Side-chain edits in a minibinder directed at a LysR substrate-binding domain-containing protein

The starting design is a helical minibinder of 94 residues. It sits against a helical surface of its target, a bacterial LysR substrate-binding domain-containing protein, using its second, third and fourth helices and its terminal loop. All structures and binding effects described here are computed predictions, not experimental findings.

Target sequence: MLTKDYPDHHDAELVIRLYELRREPVMRESRKTVNAQFWPRSFDDVLAVTKGDHPLNSAFRQAASYWEMVYGMAKHGVLHPEFMMESCGEGMFLFAKVEPYLAEYRERISPLAFRNAEWISKNSPAALVVLDLFRKRVETTLAAAAKA

Starting binder sequence: MTRALGREVRRIARLHRAGLLNPRLAAIYFRQLLRIMRRLLRAIRRGEAAPDAGRRRTRRQVRRNRRLYDRTVRLAADVLDRFPDAYARATFFN

Folding the sequences together gives this model.
Amino acid sequence: MLTKDYPDHHDAELVIRLYELRREPVMRESRKTVNAQFWPRSFDDVLAVTKGDHPLNSAFRQAASYWEMVYGMAKHGVLHPEFMMESCGEGMFLFAKVEPYLAEYRERISPLAFRNAEWISKNSPAALVVLDLFRKRVETTLAAAAKA
Amino acid sequence: MTRALGREVRRIARLHRAGLLNPRLAAIYFRQLLRIMRRLLRAIRRGEAAPDAGRRRTRRQVRRNRRLYDRTVRLAADVLDRFPDAYARATFFN
Repeated sequence: MLTKDYPDHHDAELVIRLYELRREPVMRESRKTVNAQFWPRSFDDVLAVTKGDHPLNSAFRQAASYWEMVYGMAKHGVLHPEFMMESCGEGMFLFAKVEPYLAEYRERISPLAFRNAEWISKNSPAALVVLDLFRKRVETTLAAAAKA
Repeated sequence: MTRALGREVRRIARLHRAGLLNPRLAAIYFRQLLRIMRRLLRAIRRGEAAPDAGRRRTRRQVRRNRRLYDRTVRLAADVLDRFPDAYARATFFN
């Protein structure tokens, strides 16, 4: 079954385990670092972060792969999407940051990049609300930085 | 009802502008803003999918809901700018 009508105890266990995983010290620091420090203004900025010598590379890869795993579970019907989104919306922030550059990213770097985040944003109203919020957050943050 | 939701959004906006939110209140009102956004999104989608979606009245109603949605998104983002942990607090996860 690809989609559940109601969450069950397996969904609750998965959400708890996913919460534990993202609170592991390296993962917590990676999420904090990416959310606070990664602010691409161009495809070149996104390309740069994918290089192994970039100071944010490890944090970017850790955060991106974690959220793609989470949203992939929902996409494939293993995790109830709306229930998952009650606690797992943070990944929409990284997605909002890279979204303007995704077509070129997929063409030049990884064809499958952020496919699961894209899916959840189109198939969960809760995810779209969170994405719209973070789109605005990115817009205003970049506008403020340009003005300074 | 768009009018009632608009009043709630404006009330929260006034509290925020007046500096009357602390981290706990910010999380409470942030959750309310997310709920309002979801209700407006559902109304927008319903209007766009309606059999009379092309009618002037229906298009105007969708536009009114879209404007309030966008205003609500901006307020929620402003709250997050001042209270970075509001999302995690509102969802009880970080």

On helix 2 of the binder, Phe30, Met37, Arg38 and Leu41 cover a nonpolar strip formed by target Pro125, Leu128, Val129 and Leu133. Helix 3 follows the charged edge of that strip: Tyr69 hydrogen-bonds to target Asp132, Val73, Arg74 and Ala77 surround target Lys136, and Asp81 pairs with target Arg137. Further along the binder, Tyr87 meets target Val130, while Phe93 and Asn94 reach target Tyr19, Ser87 and Arg31. This design is the first baseline, and a variant replaces the baseline only when predicted to bind better.

Trial 1 makes the edit A76I in helix 3, where the alanine only grazes target Leu133. Introducing it brings a large decline in predicted binding. The variant cannot be placed reliably on the target, so any explanation is tentative, but a branched side chain may need more room than this position offers.

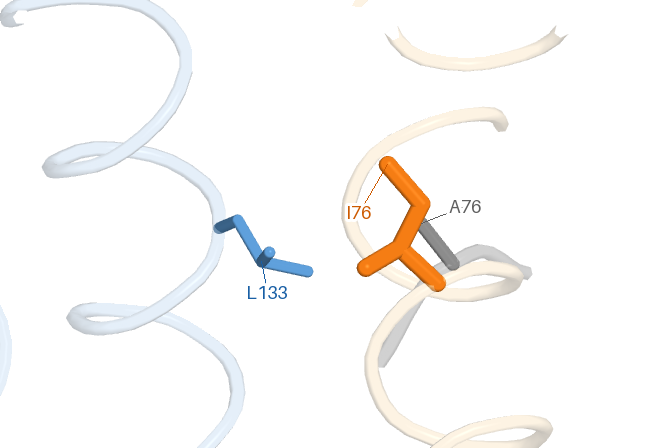
The A76I variant laid onto the baseline pose near target Leu133, with the old side chain gray, the new one orange and target residues blue, as in all close-ups. Only one of the repeated predictions is pictured each time, with dashes for its possible hydrogen bonds; a bond that most other predictions lack is treated as absent in the text.

Trial 2 applies A77E to the neighboring alanine, which rests against target Lys136. The computed effect on binding is strongly unfavorable, and no dependable bound arrangement emerges. Although target Lys136 and Arg137 are positive, this position may face their hydrocarbon stems, where a carboxylate would shed water without finding a partner.

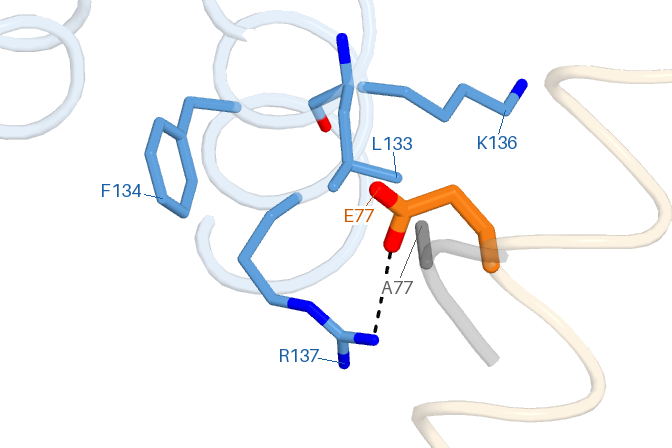
The A77E edit with target Leu133, Phe134, Lys136 and Arg137.

Trial 3 combines F30W, L41V and V73Y. In the baseline, Phe30 lies on target Leu133, Leu41 on target Pro125 and Leu128, and Val73 on target Asp132 and Lys136. The prediction is that the combination sharply reduces binding. Its placement is uncertain. Larger rings could crowd the interface and a shorter valine could leave a gap, but no single edit can be blamed.

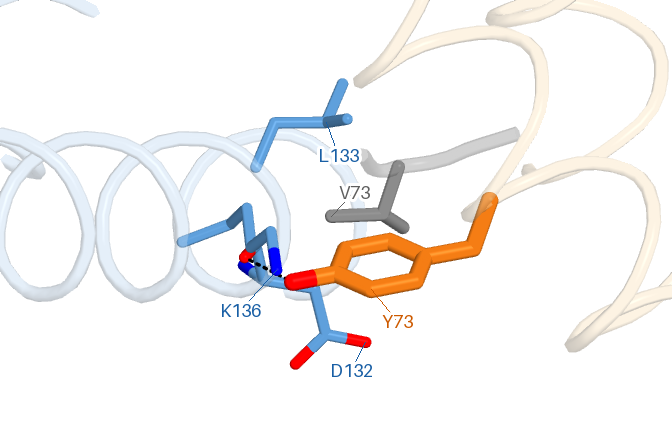
The V73Y edit with target Asp132, Leu133 and Lys136.

Trial 4, V73G, removes the side chain that lies against target Asp132 and Lys136. Of the baseline and the variant, neither is clearly the better predicted binder. Glycine only brushes Lys136, and binder Leu80 loses its packing on target Leu133. However, binder Asp70 forms a salt bridge with Lys136 and binder Ala77 reaches target Arg137, which may offset the losses.

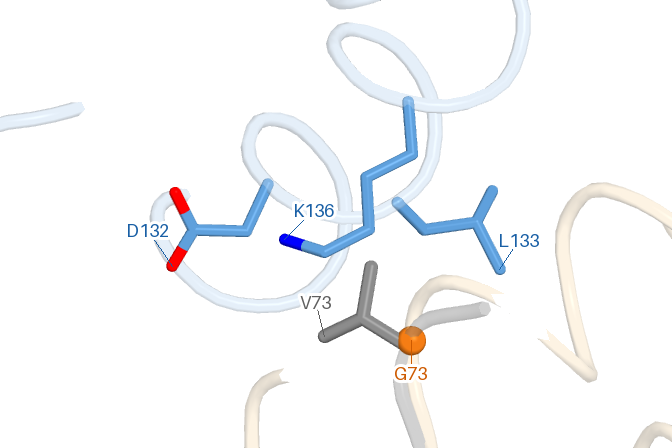
The V73G edit with target Asp132, Leu133 and Lys136.

Trial 5, D81W, replaces the aspartate that forms a salt bridge with target Arg137. This edit produces a steep fall in modelled binding and leaves no trustworthy pose. Tryptophan both removes the charge and adds a large ring, so its bulk may matter more than the missing ion pair.

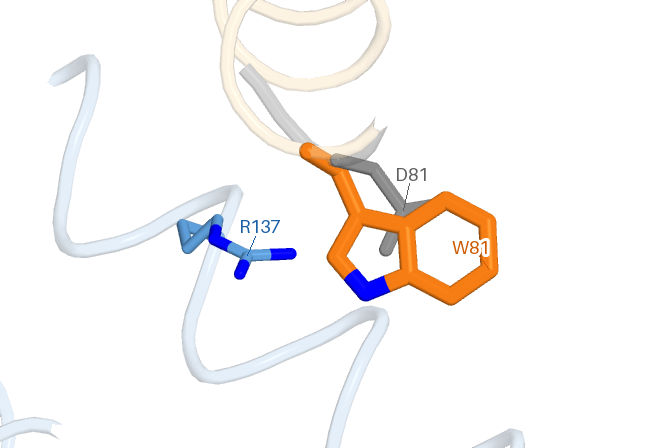
The D81W variant laid onto the baseline pose, with target Arg137.

Trial 6, R74D, reverses the charge of a helix 3 residue lying against target Lys136. The predicted effect on binding is favorable, and the edit enters the baseline. Asp74 forms a salt bridge with that lysine, so the likely reason is that repulsion between positive side chains gives way to attraction.

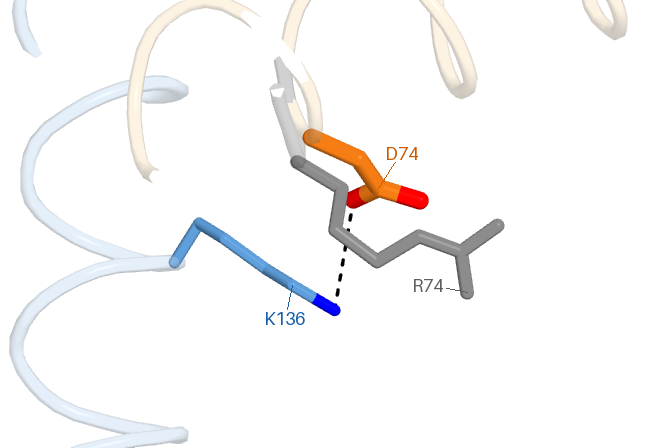
The R74D edit with target Lys136.

Trial 7 makes Y87Q in helix 4, where the tyrosine now contacts target Gly89, Val130 and Phe134. By prediction, the edit reduces binding. Glutamine makes only glancing contact with target Leu133 and Phe134, which suggests that a flexible amide cannot cover this nonpolar patch as a broad ring does.

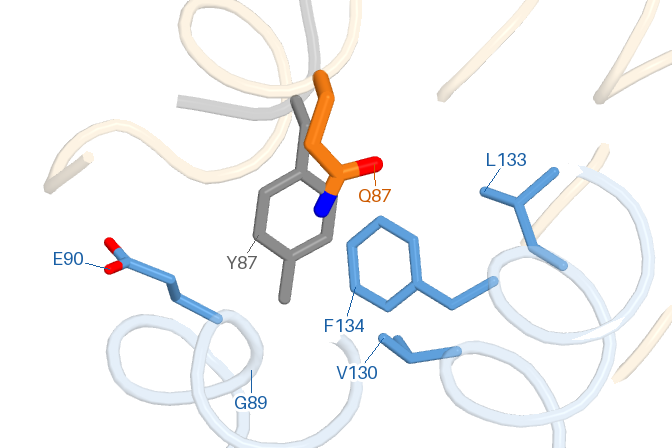
The Y87Q edit with target Gly89, Glu90, Val130, Leu133 and Phe134.

Trial 8, L80F, enlarges a helix 3 leucine in light contact with target Leu133, Phe134 and Arg137. Between baseline and variant, the predictions favor neither, and leucine stays. The ring does settle against Phe134 and Arg137, but the contacts do not explain why this closer fit brings no gain.

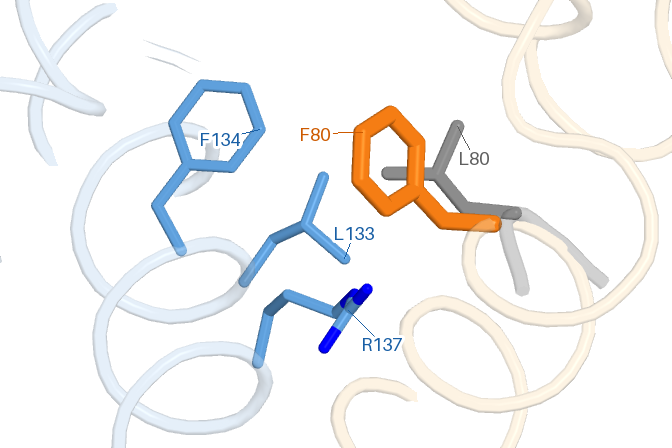
The L80F edit with target Leu133, Phe134 and Arg137.

Trial 9, R38L, changes a helix 2 arginine that lies over target Ala126 and Val129. Introducing leucine improves predicted binding, and R38L joins R74D in the baseline. Leu38 fits against target Pro125 and Val129, and binder Leu41 also reaches Val129. Elsewhere, binder Asn94 gains a hydrogen bond to target Arg23, while binder Asp81 loses its salt bridge. Leucine probably suits the nonpolar strip because it covers the surface without burying a charge.

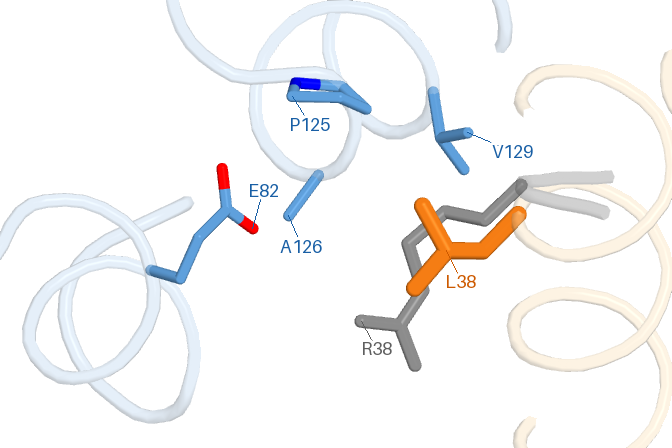
The R38L edit with target Glu82, Pro125, Ala126 and Val129.

Trial 10 combines Y69L, A76M and N94W. Tyr69 contacts target Val129 and hydrogen-bonds to target Asp132, Ala76 grazes target Leu133, and Asn94 hydrogen-bonds to target Arg23 and, through the backbone, Arg31. The computed effect on binding is markedly unfavorable. The binder shifts: Met76 meets Leu133, but Leu69 has no lasting contact and Trp94 only skims Arg23. Binder Phe30 leaves Leu133, and Leu38 moves from target Pro125 and Val129 to Glu86. New contacts, from binder Leu41 to target Ala126 and binder Arg42 to target Tyr6, apparently do not make up for this displacement, which cannot be assigned to one edit.

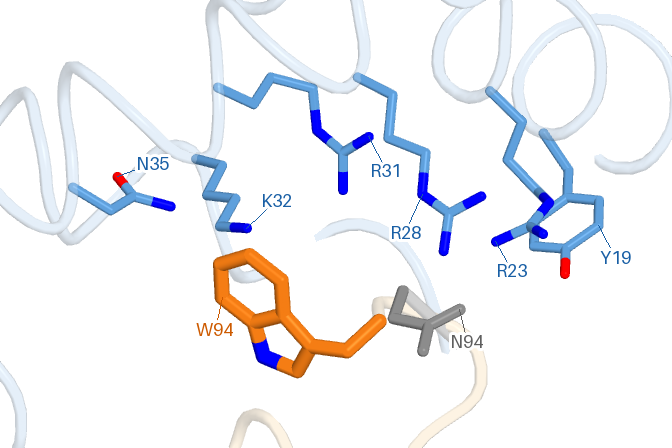
The N94W edit with target Tyr19, Arg23, Arg28, Arg31, Lys32 and Asn35.

Trial 11, F92G, removes a ring in the terminal loop that has no persistent contact with the target. The prediction is essentially unchanged binding, and the baseline stands. Glycine is similarly disengaged, consistent with a side chain that contributes little to the interface.

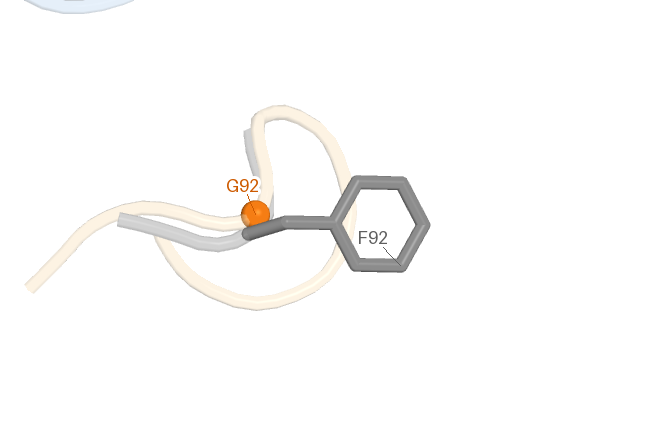
The F92G edit, with no target residue near enough to be drawn.

Trial 12, R45Q, alters a helix 2 arginine resting on target Pro125. Neither the variant nor the baseline is expected to be the better binder, so the edit is not kept. Glutamine lightly touches target Pro125 and Leu128, and binder Leu38 adds contact with target Ala126. The positive charge at this position appears dispensable.

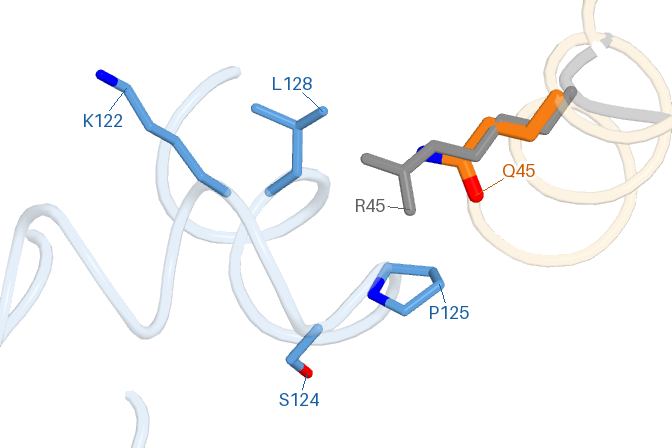
The R45Q edit with target Lys122, Ser124, Pro125 and Leu128.

Trial 13, N94M, replaces the terminal asparagine, which hydrogen-bonds to target Arg23 and Arg31. Introducing methionine gives no appreciable shift in predicted binding. The bond to Arg23 disappears, apparently at little cost, while the backbone bond to Arg31 survives the change of side chain.

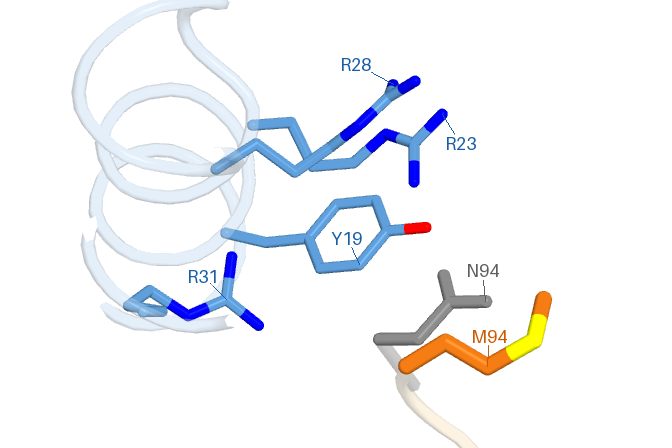
The N94M edit with target Tyr19, Arg23, Arg28 and Arg31.

Trial 14, F93V, shrinks the loop residue that sits against target Tyr19 and Ser87. Its modelled effect on binding is close to null. Valine keeps only faint contact with Tyr19, and binder Asn94 loses its hydrogen bonds to target Arg23 and Arg31. Tolerance of these losses suggests that the loop is a minor part of the interface.

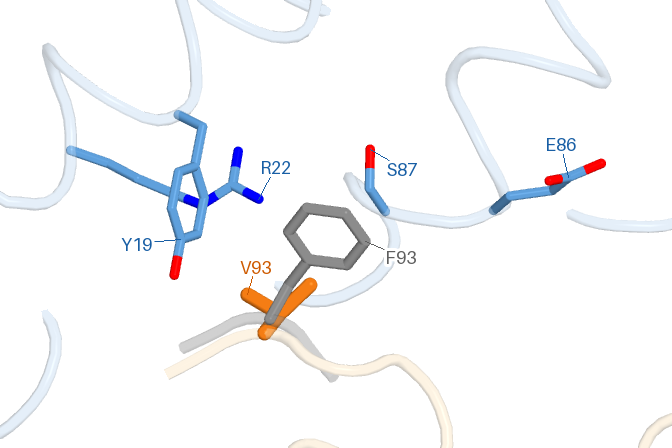
The F93V edit with target Tyr19, Arg22, Glu86 and Ser87.

Trial 15, Y87H, returns to the helix 4 tyrosine, which in this baseline lies on target Val130 and Phe134. The edit is predicted to weaken binding. Histidine retains Phe134 but not Val130, and binder Asn94 loses its bond to target Arg23. As with glutamine, a smaller and more polar side chain seems unable to span the patch.

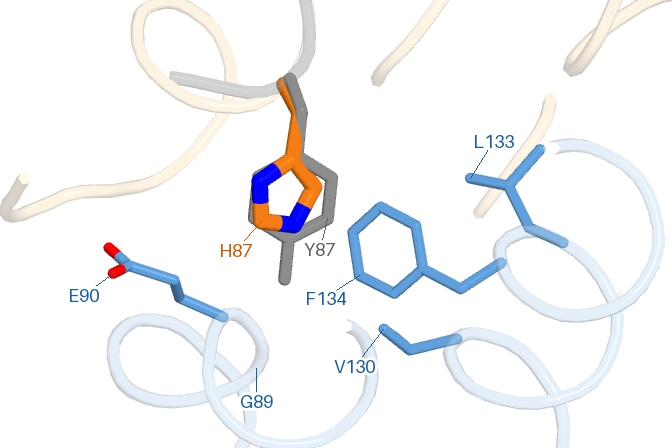
The Y87H edit with target Gly89, Glu90, Val130, Leu133 and Phe134.

Trial 16 combines R45Q, A77V and F92G. Arg45 rests on target Pro125 and Ala77 on target Lys136, while Phe92 has no regular partner. Of the two designs, the better predicted binder is the variant, and all three edits are kept. Val77 contacts both Lys136 and target Arg137, whereas Gln45 only brushes target Pro125 and Leu128, and Gly92 target Tyr19. Binder Arg42 gains contact with Pro125, and binder Val73 loses contact with target Asp132. Because R45Q and F92G are each neutral alone, A77V is the likeliest source of the gain, although a joint effect is not excluded. Valine plausibly fits the hydrocarbon stems of the basic residues in a way that glutamate cannot.

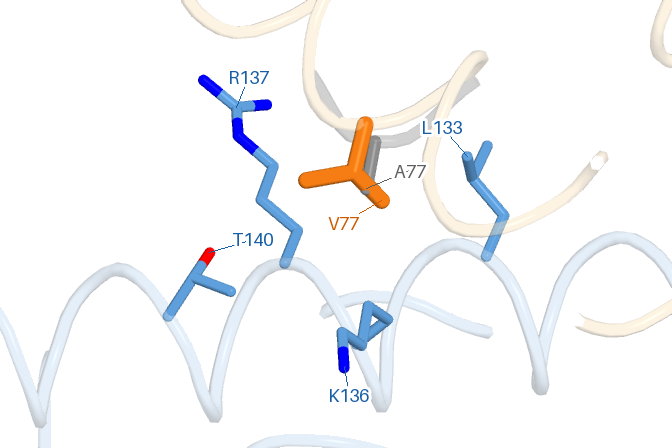
The A77V edit with target Leu133, Lys136, Arg137 and Thr140.

This variant is the best design overall. It carries R38L, R45Q, R74D, A77V and F92G and is predicted to bind far better than the start. Its interface is modelled with confidence and includes a salt bridge from binder Arg42 to target Glu82.

Final binder sequence: MTRALGREVRRIARLHRAGLLNPRLAAIYFRQLLRIMLRLLRAIQRGEAAPDAGRRRTRRQVRRNRRLYDRTVDLAVDVLDRFPDAYARATGFN

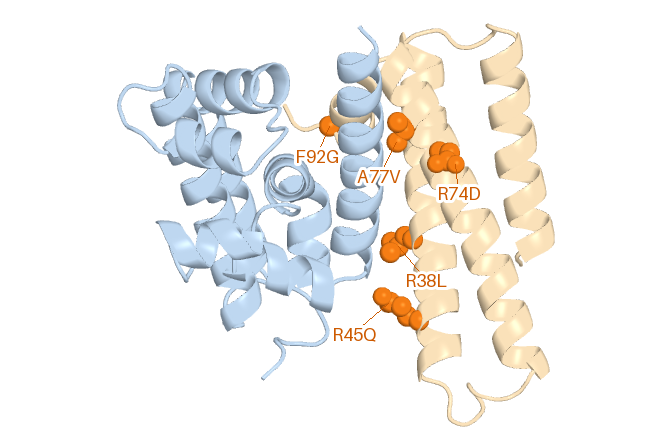
The whole final complex, with the target pale blue, the binder pale orange and side chains that differ from the start as orange spheres.

The predictions favor a binder that covers the target's nonpolar strip with nonpolar side chains and complements the charges along its edge. On the binder, this means leucine at position 38 over target Pro125 and Val129, a large ring such as Tyr87 across target Val130 and Phe134, an acid at position 74 facing target Lys136, and probably a compact hydrophobic residue at position 77 against target Lys136 and Arg137. Binder Phe30, Met37, Leu41 and Tyr69 also line the interface, though none is tested alone. Binder position 45 and the terminal loop tolerate the single edits tried, and neither glycine at 73 nor phenylalanine at 80 changes much. The predictions argue against isoleucine at 76, glutamate at 77, tryptophan at 81 and smaller polar residues at 87, and against arginine where it would lie on the nonpolar strip at 38 or beside the target's lysine at 74.